User: The target is a KIBRA-like protein from Euteleostomi, possibly a single domain of it, and the binder is a nanobody.

Target: MLRDYLAVARDALSAQKEIYQVKEQRLRLAQQEYRQLHDAWKDKSTSQTSLNSRSSSSSKYDPDILKAEISTAKSRVNKLKRDLACMKQELQFKEQGFETLKEMT

Starting nanobody: QVQLVESGGGSVQAGGSLRLSCAASGSTLSNYNIGWFRQAPGKEREGVAALIILADKAYYADSVKGRFTVSLDNAKNTVYLQMNSLKPEDTALYYCAAIDEDDVALFFPSFYSYWGQGTQVTVSA

Structure prediction before any mutation:
């Protein structure tokens, strides 16, 4: 019946909003990781104390590894931004459709 | 592309319990939202339970609330439907279905992209 459809549709819209919020949090964490890697790169490149050979050669401070991690983190941020933009448009569309259906009852 | 296989169906007497499994292969279930549906002979397919994995939230049809519980085992890539206090009215072919994690369909079967073949549950009086 139409009332049963509206109840399920309302719950679906609510769940869609919750998924959006979870992905927003994932974006914030991904942005934080990108910033941390970028700052580590800058700190290493501005330090004059890196003259020692350091016995740990395969750490996070390896320039090629760090560069690859920065690129990966940036790609993850960009994907999450695109996903959230698409989800926001879909959510707005579904919310308008739900309000229209409500008015018909 | 995910493939879904249901198992755990069978025959029980009213008041009994069964646990259905929906094992996924080809992709991790964390990329999806999952629905459980059932179809009795001569009836339309109806939603039973849904799991919104990203939000860790489950939804149930009124006819099964308090008796059925859906859960996820990430390590086994499997969703379960625990069915307690079974009634003859629960007799049906049970399916699991999946939709992309960004979409929510709950009990609207036409929105789900991937379906299992089903497992039979028979509850005798």
């Amino acid at each position: 019946m139409l009332r049963d459809y509206l109840a399920v549709a309302r719950d679906a819209l609510s769940a869609q909003k919750e998924i959006y919020q979870v992905k927003e949090q994932r974006l914030r964490l991904a942005q934080q990781e990108y910033r941390q890697l970028h700052d580590a790169w800058k700190d290493k490149s501005t330090s004059q104390t890196s003259l020692n050979s350091r016995s740990s050669s395969s750490s996070k401070y390896d320039p090629d590894i760090l560069k690859a991690e920065i690129s990966t983190a940036k790609s993850r941020v960009n994907k999450l931004k695109r996903d959230l933009a698409c989800m926001k448009q879909e959510l707005q569309f579904k919310e308008q459709g739900f309000e229209t259906l409500k008015e018909m009852t | 592309q995910v493939q879904l296989v249901e198992s755990g169906g069978g025959s029980v007497q009213a008041g009994g319990s069964l646990r259905l499994s929906c094992a996924a292969s080809g992709s991790t279930l964390s990329n999806y939202n999952i629905g459980w549906f059932r179809q009795a002979p001569g009836k339309e397919r109806e939603g039973v339970a849904a799991l919104i994995i990203l939000a860790d939230k489950a939804y149930y049809a009124d006819s099964v609330k308090g008796r059925f519980t859906v859960s996820l085992d990430n390590a086994k890539n499997t969703v379960y439907l625990q069915m307690n206090s079974l009634k003859p009215e629960d007799t049906a072919l049970y399916y699991c279905a999946a939709i992309d994690e960004d979409d929510v369909a709950l009990f609207f079967p036409s929105f789900y992209s991937y379906w299992g073949q089903g497992t039979q549950v028979t509850v005798s009086a």

Where do they meet?

Model: The site is helical. Nanobody loops CDR2 and CDR3 cover a nonpolar strip including target Val8, Ala12, Ala15 and Ile19, bordered by charged residues such as Glu18, Lys23 and Asp83. Numbering is sequential along each chain and follows no antibody scheme. All structures and binding outcomes here are computational estimates, and none has been measured.

User: What happens with p.Asp102Glu and p.Leu106Met in the nanobody's CDR3?

Model: The pair is expected to hurt, so the starting design remains the current lead. There, Asp102 forms a salt bridge with target Lys23, and Leu106 rests against target Val8, Asp11 and Ala12. The longer replacements may fit less well, but the variant cannot be placed reliably.

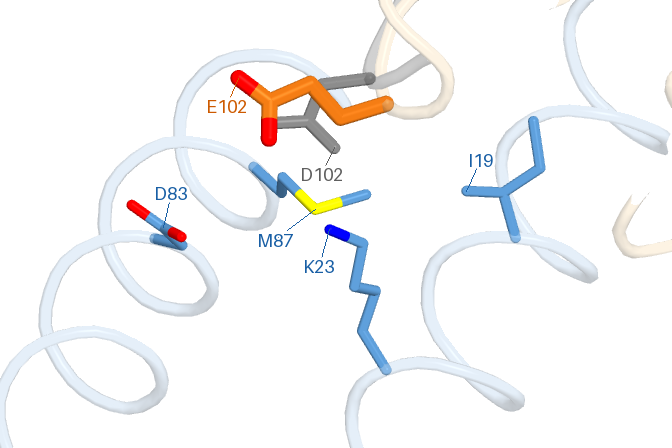
The p.Asp102Glu swap, with the old side chain gray, the new one orange, and target Ile19, Lys23, Asp83 and Met87 blue. Each close-up shows one of several predicted models, with close polar atoms joined by dashes; the text counts only contacts that most of the models share.

User: And p.Tyr59Asn in CDR2 with p.Leu106Val?

Model: This trial underperforms in silico and is dropped. Tyr59 covers target Asp11 and Ala15, next to the patch under Leu106. Shrinking both may sacrifice packing, though the new pose is uncertain.

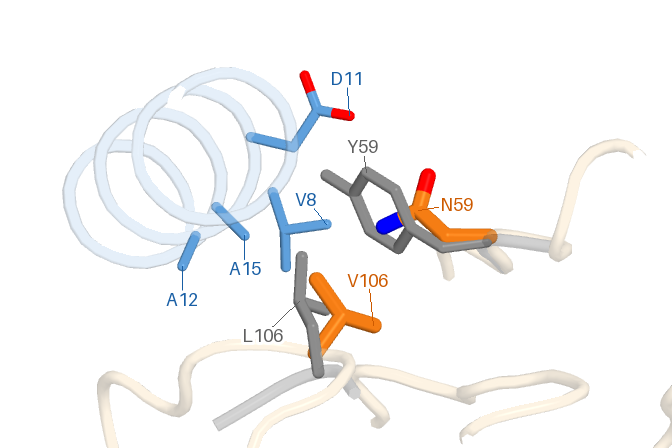
The p.Tyr59Asn and p.Leu106Val swaps, overlaid on the earlier pose by target Val8, Asp11, Ala12 and Ala15.

User: What about p.Asp103Asn in CDR3?

Model: It is expected to help and joins the current lead. Asp103 only grazes target Gln16, whereas Asn103 hydrogen-bonds to target Glu90 and Lys94. Binder Val104 also gains packing against target Ile19 and a backbone hydrogen bond to Lys94. A neutral amide probably sits beside Glu90 more comfortably than an acid can.

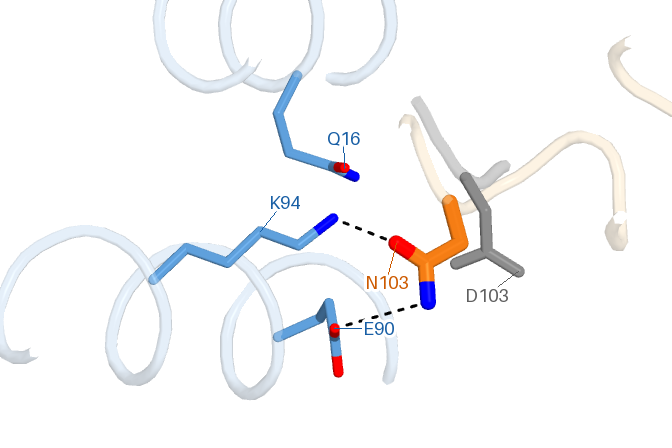
The p.Asp103Asn swap with target Gln16, Glu90 and Lys94.

User: How does p.Tyr59Trp fare?

Model: It is computed to be strongly unfavorable, so tyrosine stays. Tyr59 now only brushes target Ala15. The larger indole may be hard to accommodate, but there is no dependable pose to show why.

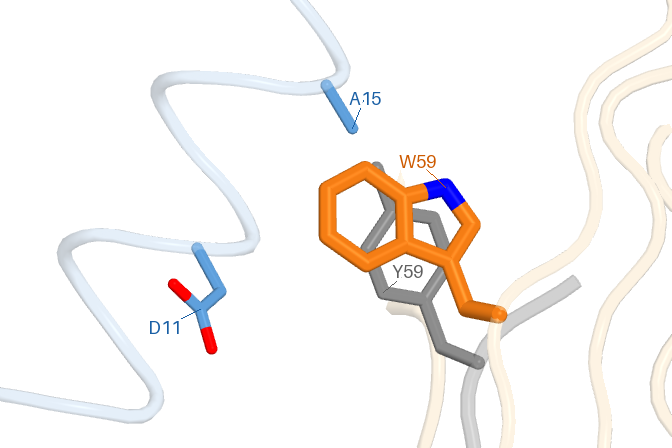
The p.Tyr59Trp swap beside target Asp11 and Ala15.

User: And p.Leu54Val in CDR2?

Model: It underperforms badly in silico and is discarded. Leu54 lies against target Ile19 and Lys23. Valine is shorter and branches nearer the backbone, so it may not reach them, although its placement is unresolved.

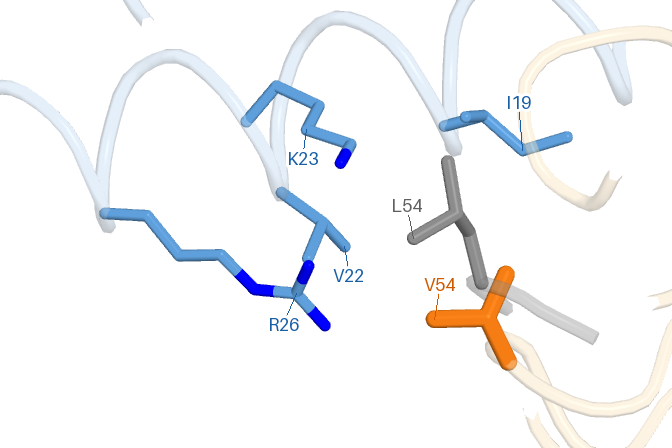
The p.Leu54Val swap with target Ile19, Val22, Lys23 and Arg26.

User: What do p.Asp102Phe and p.Asn103Trp do together?

Model: They are expected to hurt greatly, and neither is kept. Bulky aromatics replace the polar groups that engage target Lys23, Glu90 and Lys94, plausibly a poor match for this charged patch. No trustworthy pose emerges.

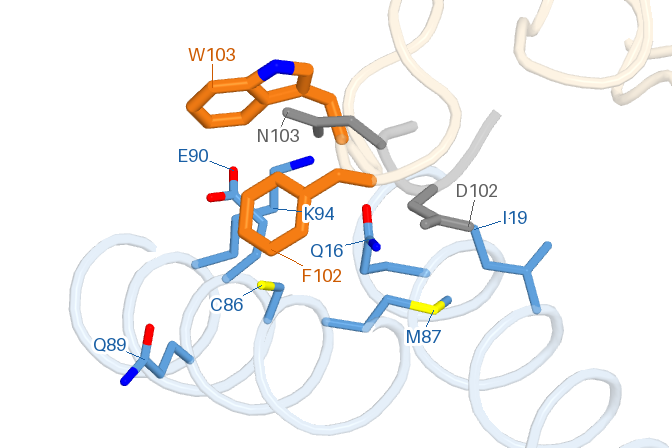
The p.Asp102Phe and p.Asn103Trp swaps, overlaid on the earlier pose near target Gln16, Met87, Glu90 and Lys94.

User: How about p.Ala55Leu in CDR2 with p.Phe108Trp in CDR3?

Model: This pair outperforms the current lead by a wide margin in silico, and both swaps carry forward. Ala55 touches only target Glu18, while Leu55 also reaches Ala15 and Ile19. Trp108 keeps phenylalanine's contacts with target Tyr5, Val8 and Ala9 and adds Ala12.

Elsewhere, binder Ile52 gains target Ile19, binder Tyr59 gains target Asp11, and binder Leu54 trades target Lys23 for Val22. Binder Asn103 loses its bond to target Lys94, and binder Val104 leaves Ile19. Fuller coverage of the nonpolar strip may explain the result, but neither swap can be credited alone.

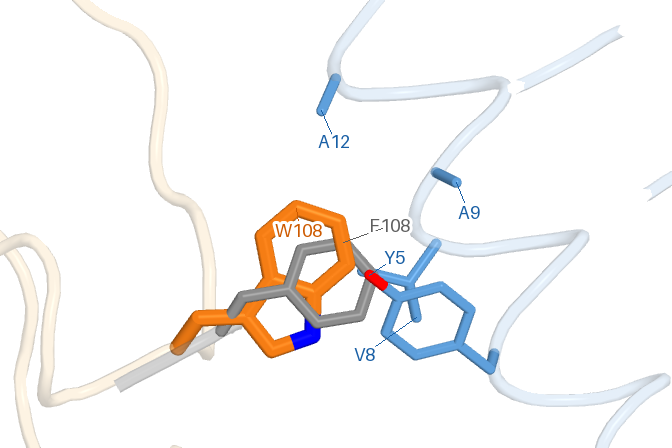
The p.Phe108Trp swap with target Tyr5, Val8, Ala9 and Ala12.

User: What about p.Asp102Glu with p.Phe107Ile, both in CDR3?

Model: The combination is computed to be unfavorable and is set aside. Glu102 retains the backbone hydrogen bond to target Gln16 and the contact with Met87, but loses the Lys23 salt bridge. Ile107 touches target Val8 as phenylalanine does, while binder Trp108 loses target Ala12. Either loss could matter.

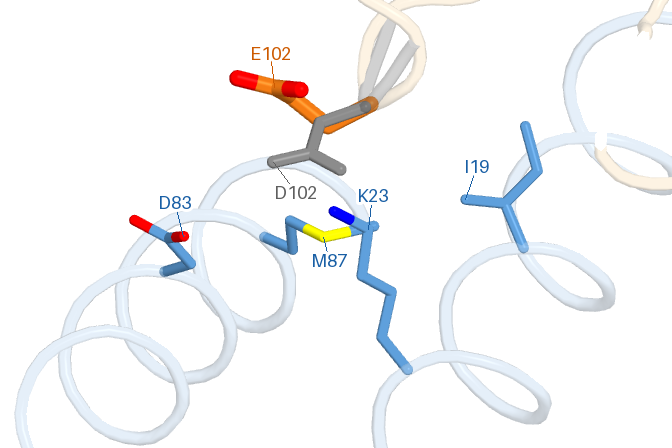
The p.Asp102Glu swap among target Ile19, Lys23, Asp83 and Met87.

User: And p.Ile52Glu in CDR2 with p.Asp102Ser?

Model: These are expected to hurt severely, so the current lead stands. Glutamate puts a charge where Ile52 meets the nonpolar target Ile19, and serine cannot form a salt bridge with target Lys23. Both are possible causes, with no reliable pose to check.

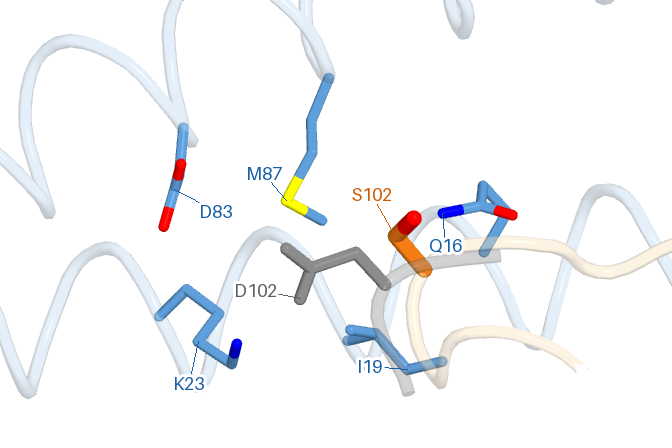
The p.Asp102Ser swap, overlaid on the earlier pose with target Gln16, Ile19, Lys23, Asp83 and Met87.

User: What comes of p.Asp102Ile with p.Phe107Leu?

Model: The trial underperforms in silico and is not adopted. Ile102 nestles against target Lys23, Asp83 and Met87 but offers the charges no polar partner. Binder Leu107 and Leu106 both lose target Val8, and binder Trp108 loses target Ala12, so thinner packing may contribute too.

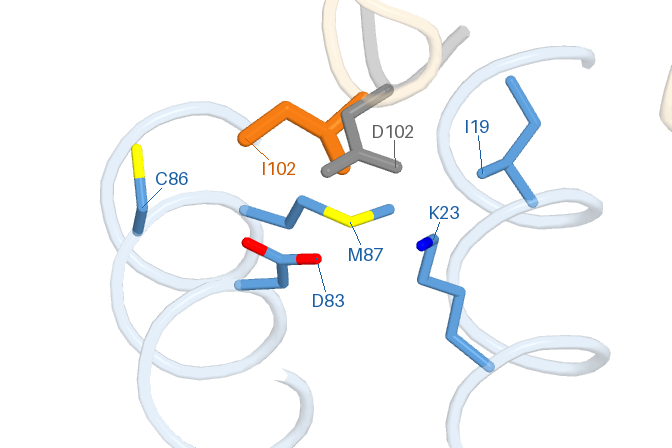
The p.Asp102Ile swap with target Ile19, Lys23, Asp83, Cys86 and Met87.

User: And p.Asp102Asn with p.Trp108Gly?

Model: Together they are computed to be favorable, and both enter the current lead. Asp102 pairs with target Lys23 but sits near the like-charged Asp83. Asn102 hydrogen-bonds to both and keeps the Gln16 and Met87 contacts, while binder Val104 regains a backbone bond to target Lys94.

Gly108 gives up all of tryptophan's packing. Binder Leu106 loses target Val8, and binder Glu101 stops packing against target Lys23. Binder Asp62 and Glu101 also approach target acids Asp4 and Asp83, respectively. Relief of repulsion at 102 may outweigh these costs, but the swaps are not tested separately.

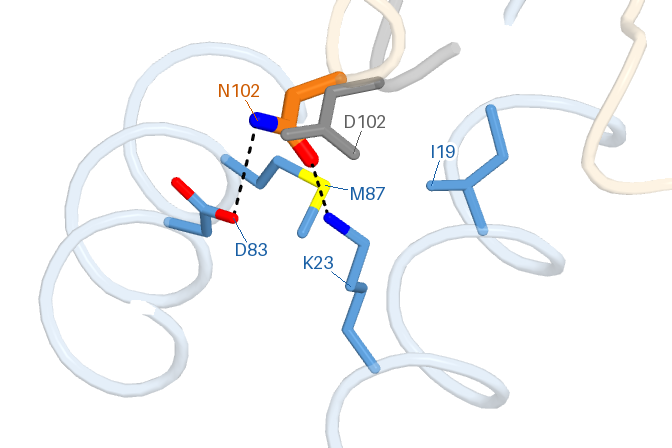
The p.Asp102Asn swap with target Ile19, Lys23, Asp83 and Met87.

User: What about p.Ser110Gly and p.Ser113Asp in CDR3?

Model: They are computed to be about neutral and are not kept. Neither position holds a steady contact with the target, before or after.

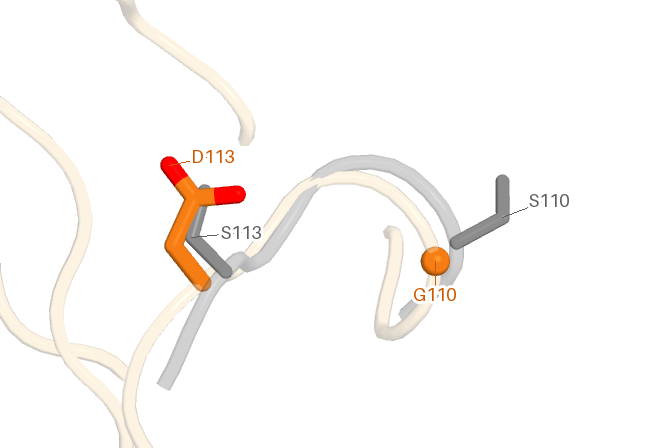
The p.Ser110Gly and p.Ser113Asp swaps, with no target residue near enough to draw.

User: How does p.Ile53Thr in CDR2 fare?

Model: It roughly ties in silico, leaving the current lead in place. Neither side chain engages the target consistently. Neighboring Leu54 picks up target Lys23 without evident benefit.

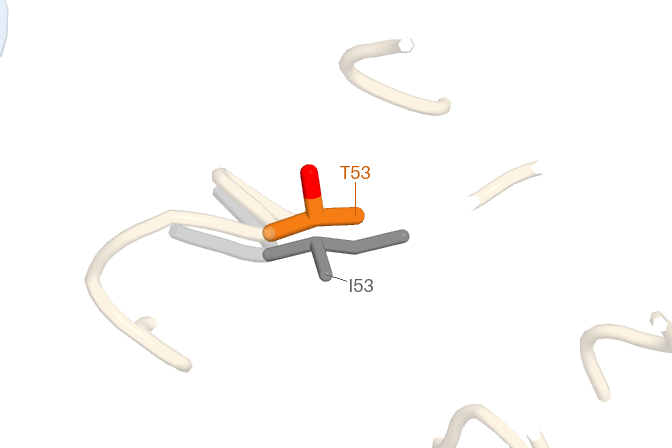
The p.Ile53Thr swap, with no target residue within drawing range.

User: And p.Ile53Thr with p.Lys57Arg, also in CDR2?

Model: Little change is expected, and neither carries forward. Thr53 stays off the target, while Arg57 preserves lysine's salt bridge with target Glu18. Either positive side chain seems to serve.

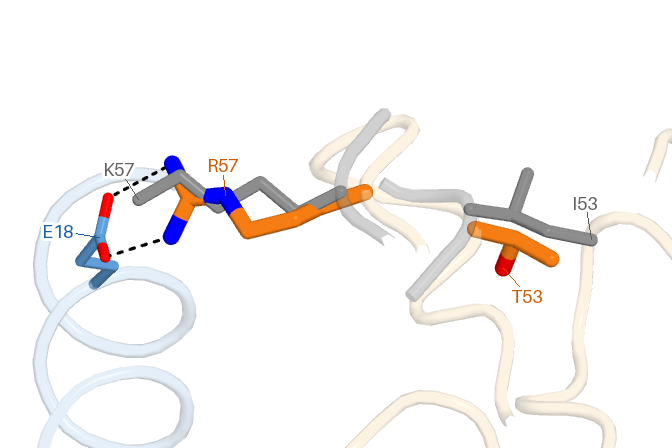
The p.Ile53Thr and p.Lys57Arg swaps with target Glu18.

User: What do p.Glu101Gln and p.Phe111Glu in CDR3 do?

Model: They perform about level in silico, so the current lead stays. Gln101 gives up the salt bridge with target Lys23 and only skims it and Ile19, but also removes a like charge near Asp83. Phe111 has no steady contact, whereas Glu111 lies near the acidic target Glu90. These effects may be small or may cancel.

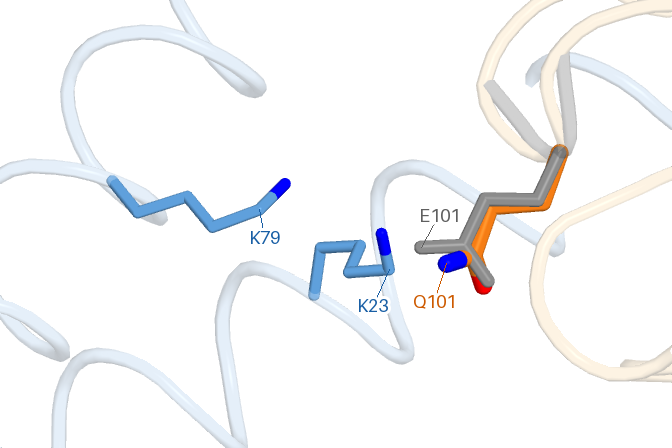
The p.Glu101Gln swap with target Lys23 and Lys79.

User: And p.Lys57Asp with p.Glu101Gln?

Model: This pair is computed to be highly unfavorable and is rejected. Its pose is uncertain, but Asp57 would face target Glu18 with a like charge in place of a salt bridge. Because Gln101 is tolerated in the previous pairing, the charge reversal is the likelier cause.

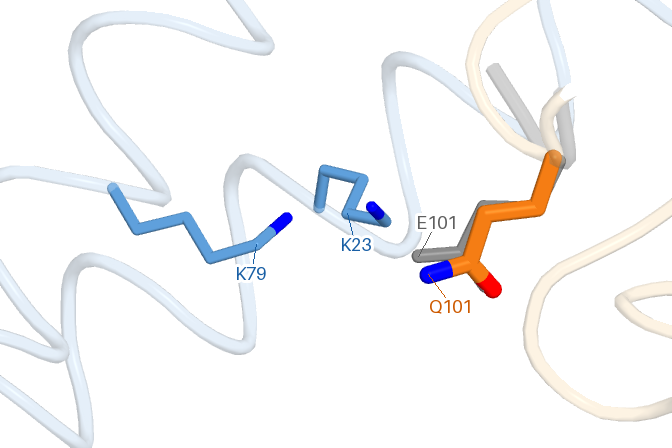
The p.Glu101Gln swap, overlaid on the earlier pose by target Lys23 and Lys79.

User: What about p.Leu54Asn with p.Tyr59Trp?

Model: They are expected to hurt substantially, and both are dropped. Asn54 loses leucine's packing against target Ile19 and Val22, merely grazing Arg26. Trp59 keeps target Asp11 and adds Ala15, yet that swap alone fares badly in an earlier trial, so both may contribute.

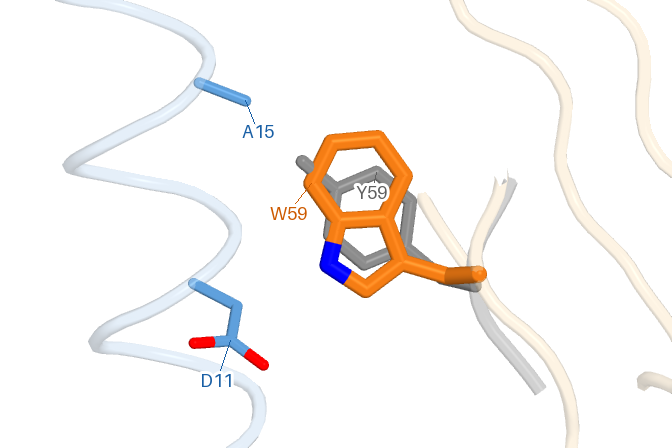
The p.Tyr59Trp swap with target Asp11 and Ala15.

User: Which design comes out best, and what does this target want?

Model: The best carries p.Ala55Leu, p.Asp102Asn, p.Asp103Asn and p.Phe108Gly. It far outperforms the start in silico, and its interface is predicted with confidence.

Final nanobody: QVQLVESGGGSVQAGGSLRLSCAASGSTLSNYNIGWFRQAPGKEREGVAALIILLDKAYYADSVKGRFTVSLDNAKNTVYLQMNSLKPEDTALYYCAAIDENNVALFGPSFYSYWGQGTQVTVSA

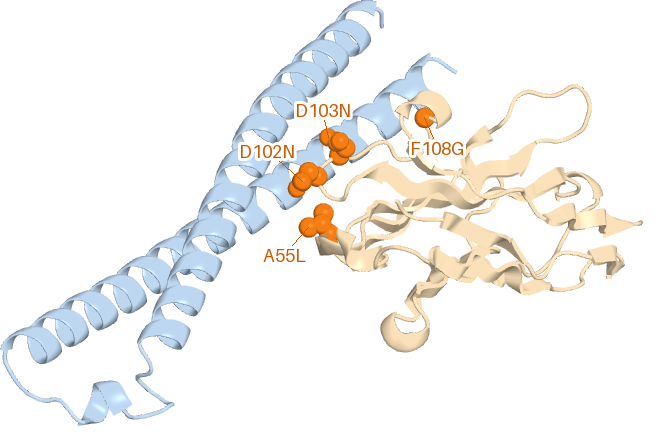
The whole final complex, with the target pale blue, the binder pale orange and side chains that differ from the start as orange spheres.

The predictions favor nonpolar coverage of the target strip from Val8 to Val22, supplied by binder Ile52, Leu54, Leu55, Val104, Leu106 and Phe107. Alongside it, they favor binder Tyr59 against target Asp11 and a positive residue at binder 57 facing target Glu18. Near target Lys23, Asp83 and Glu90, they favor small neutral amides at binder 102 and 103, though only the swap at 103 is tested alone. Backbone hydrogen bonds to target Gln16 and Lys94 help seat CDR3, and a large side chain at binder 108 appears dispensable.

They disfavor a shorter side chain at binder 54 and tryptophan at 59. Less certainly, because the evidence comes from paired swaps, they also disfavor acids at 52 or 57, replacements for Leu106 or Phe107, glutamate at 102, and bulky nonpolar groups at 102 or 103.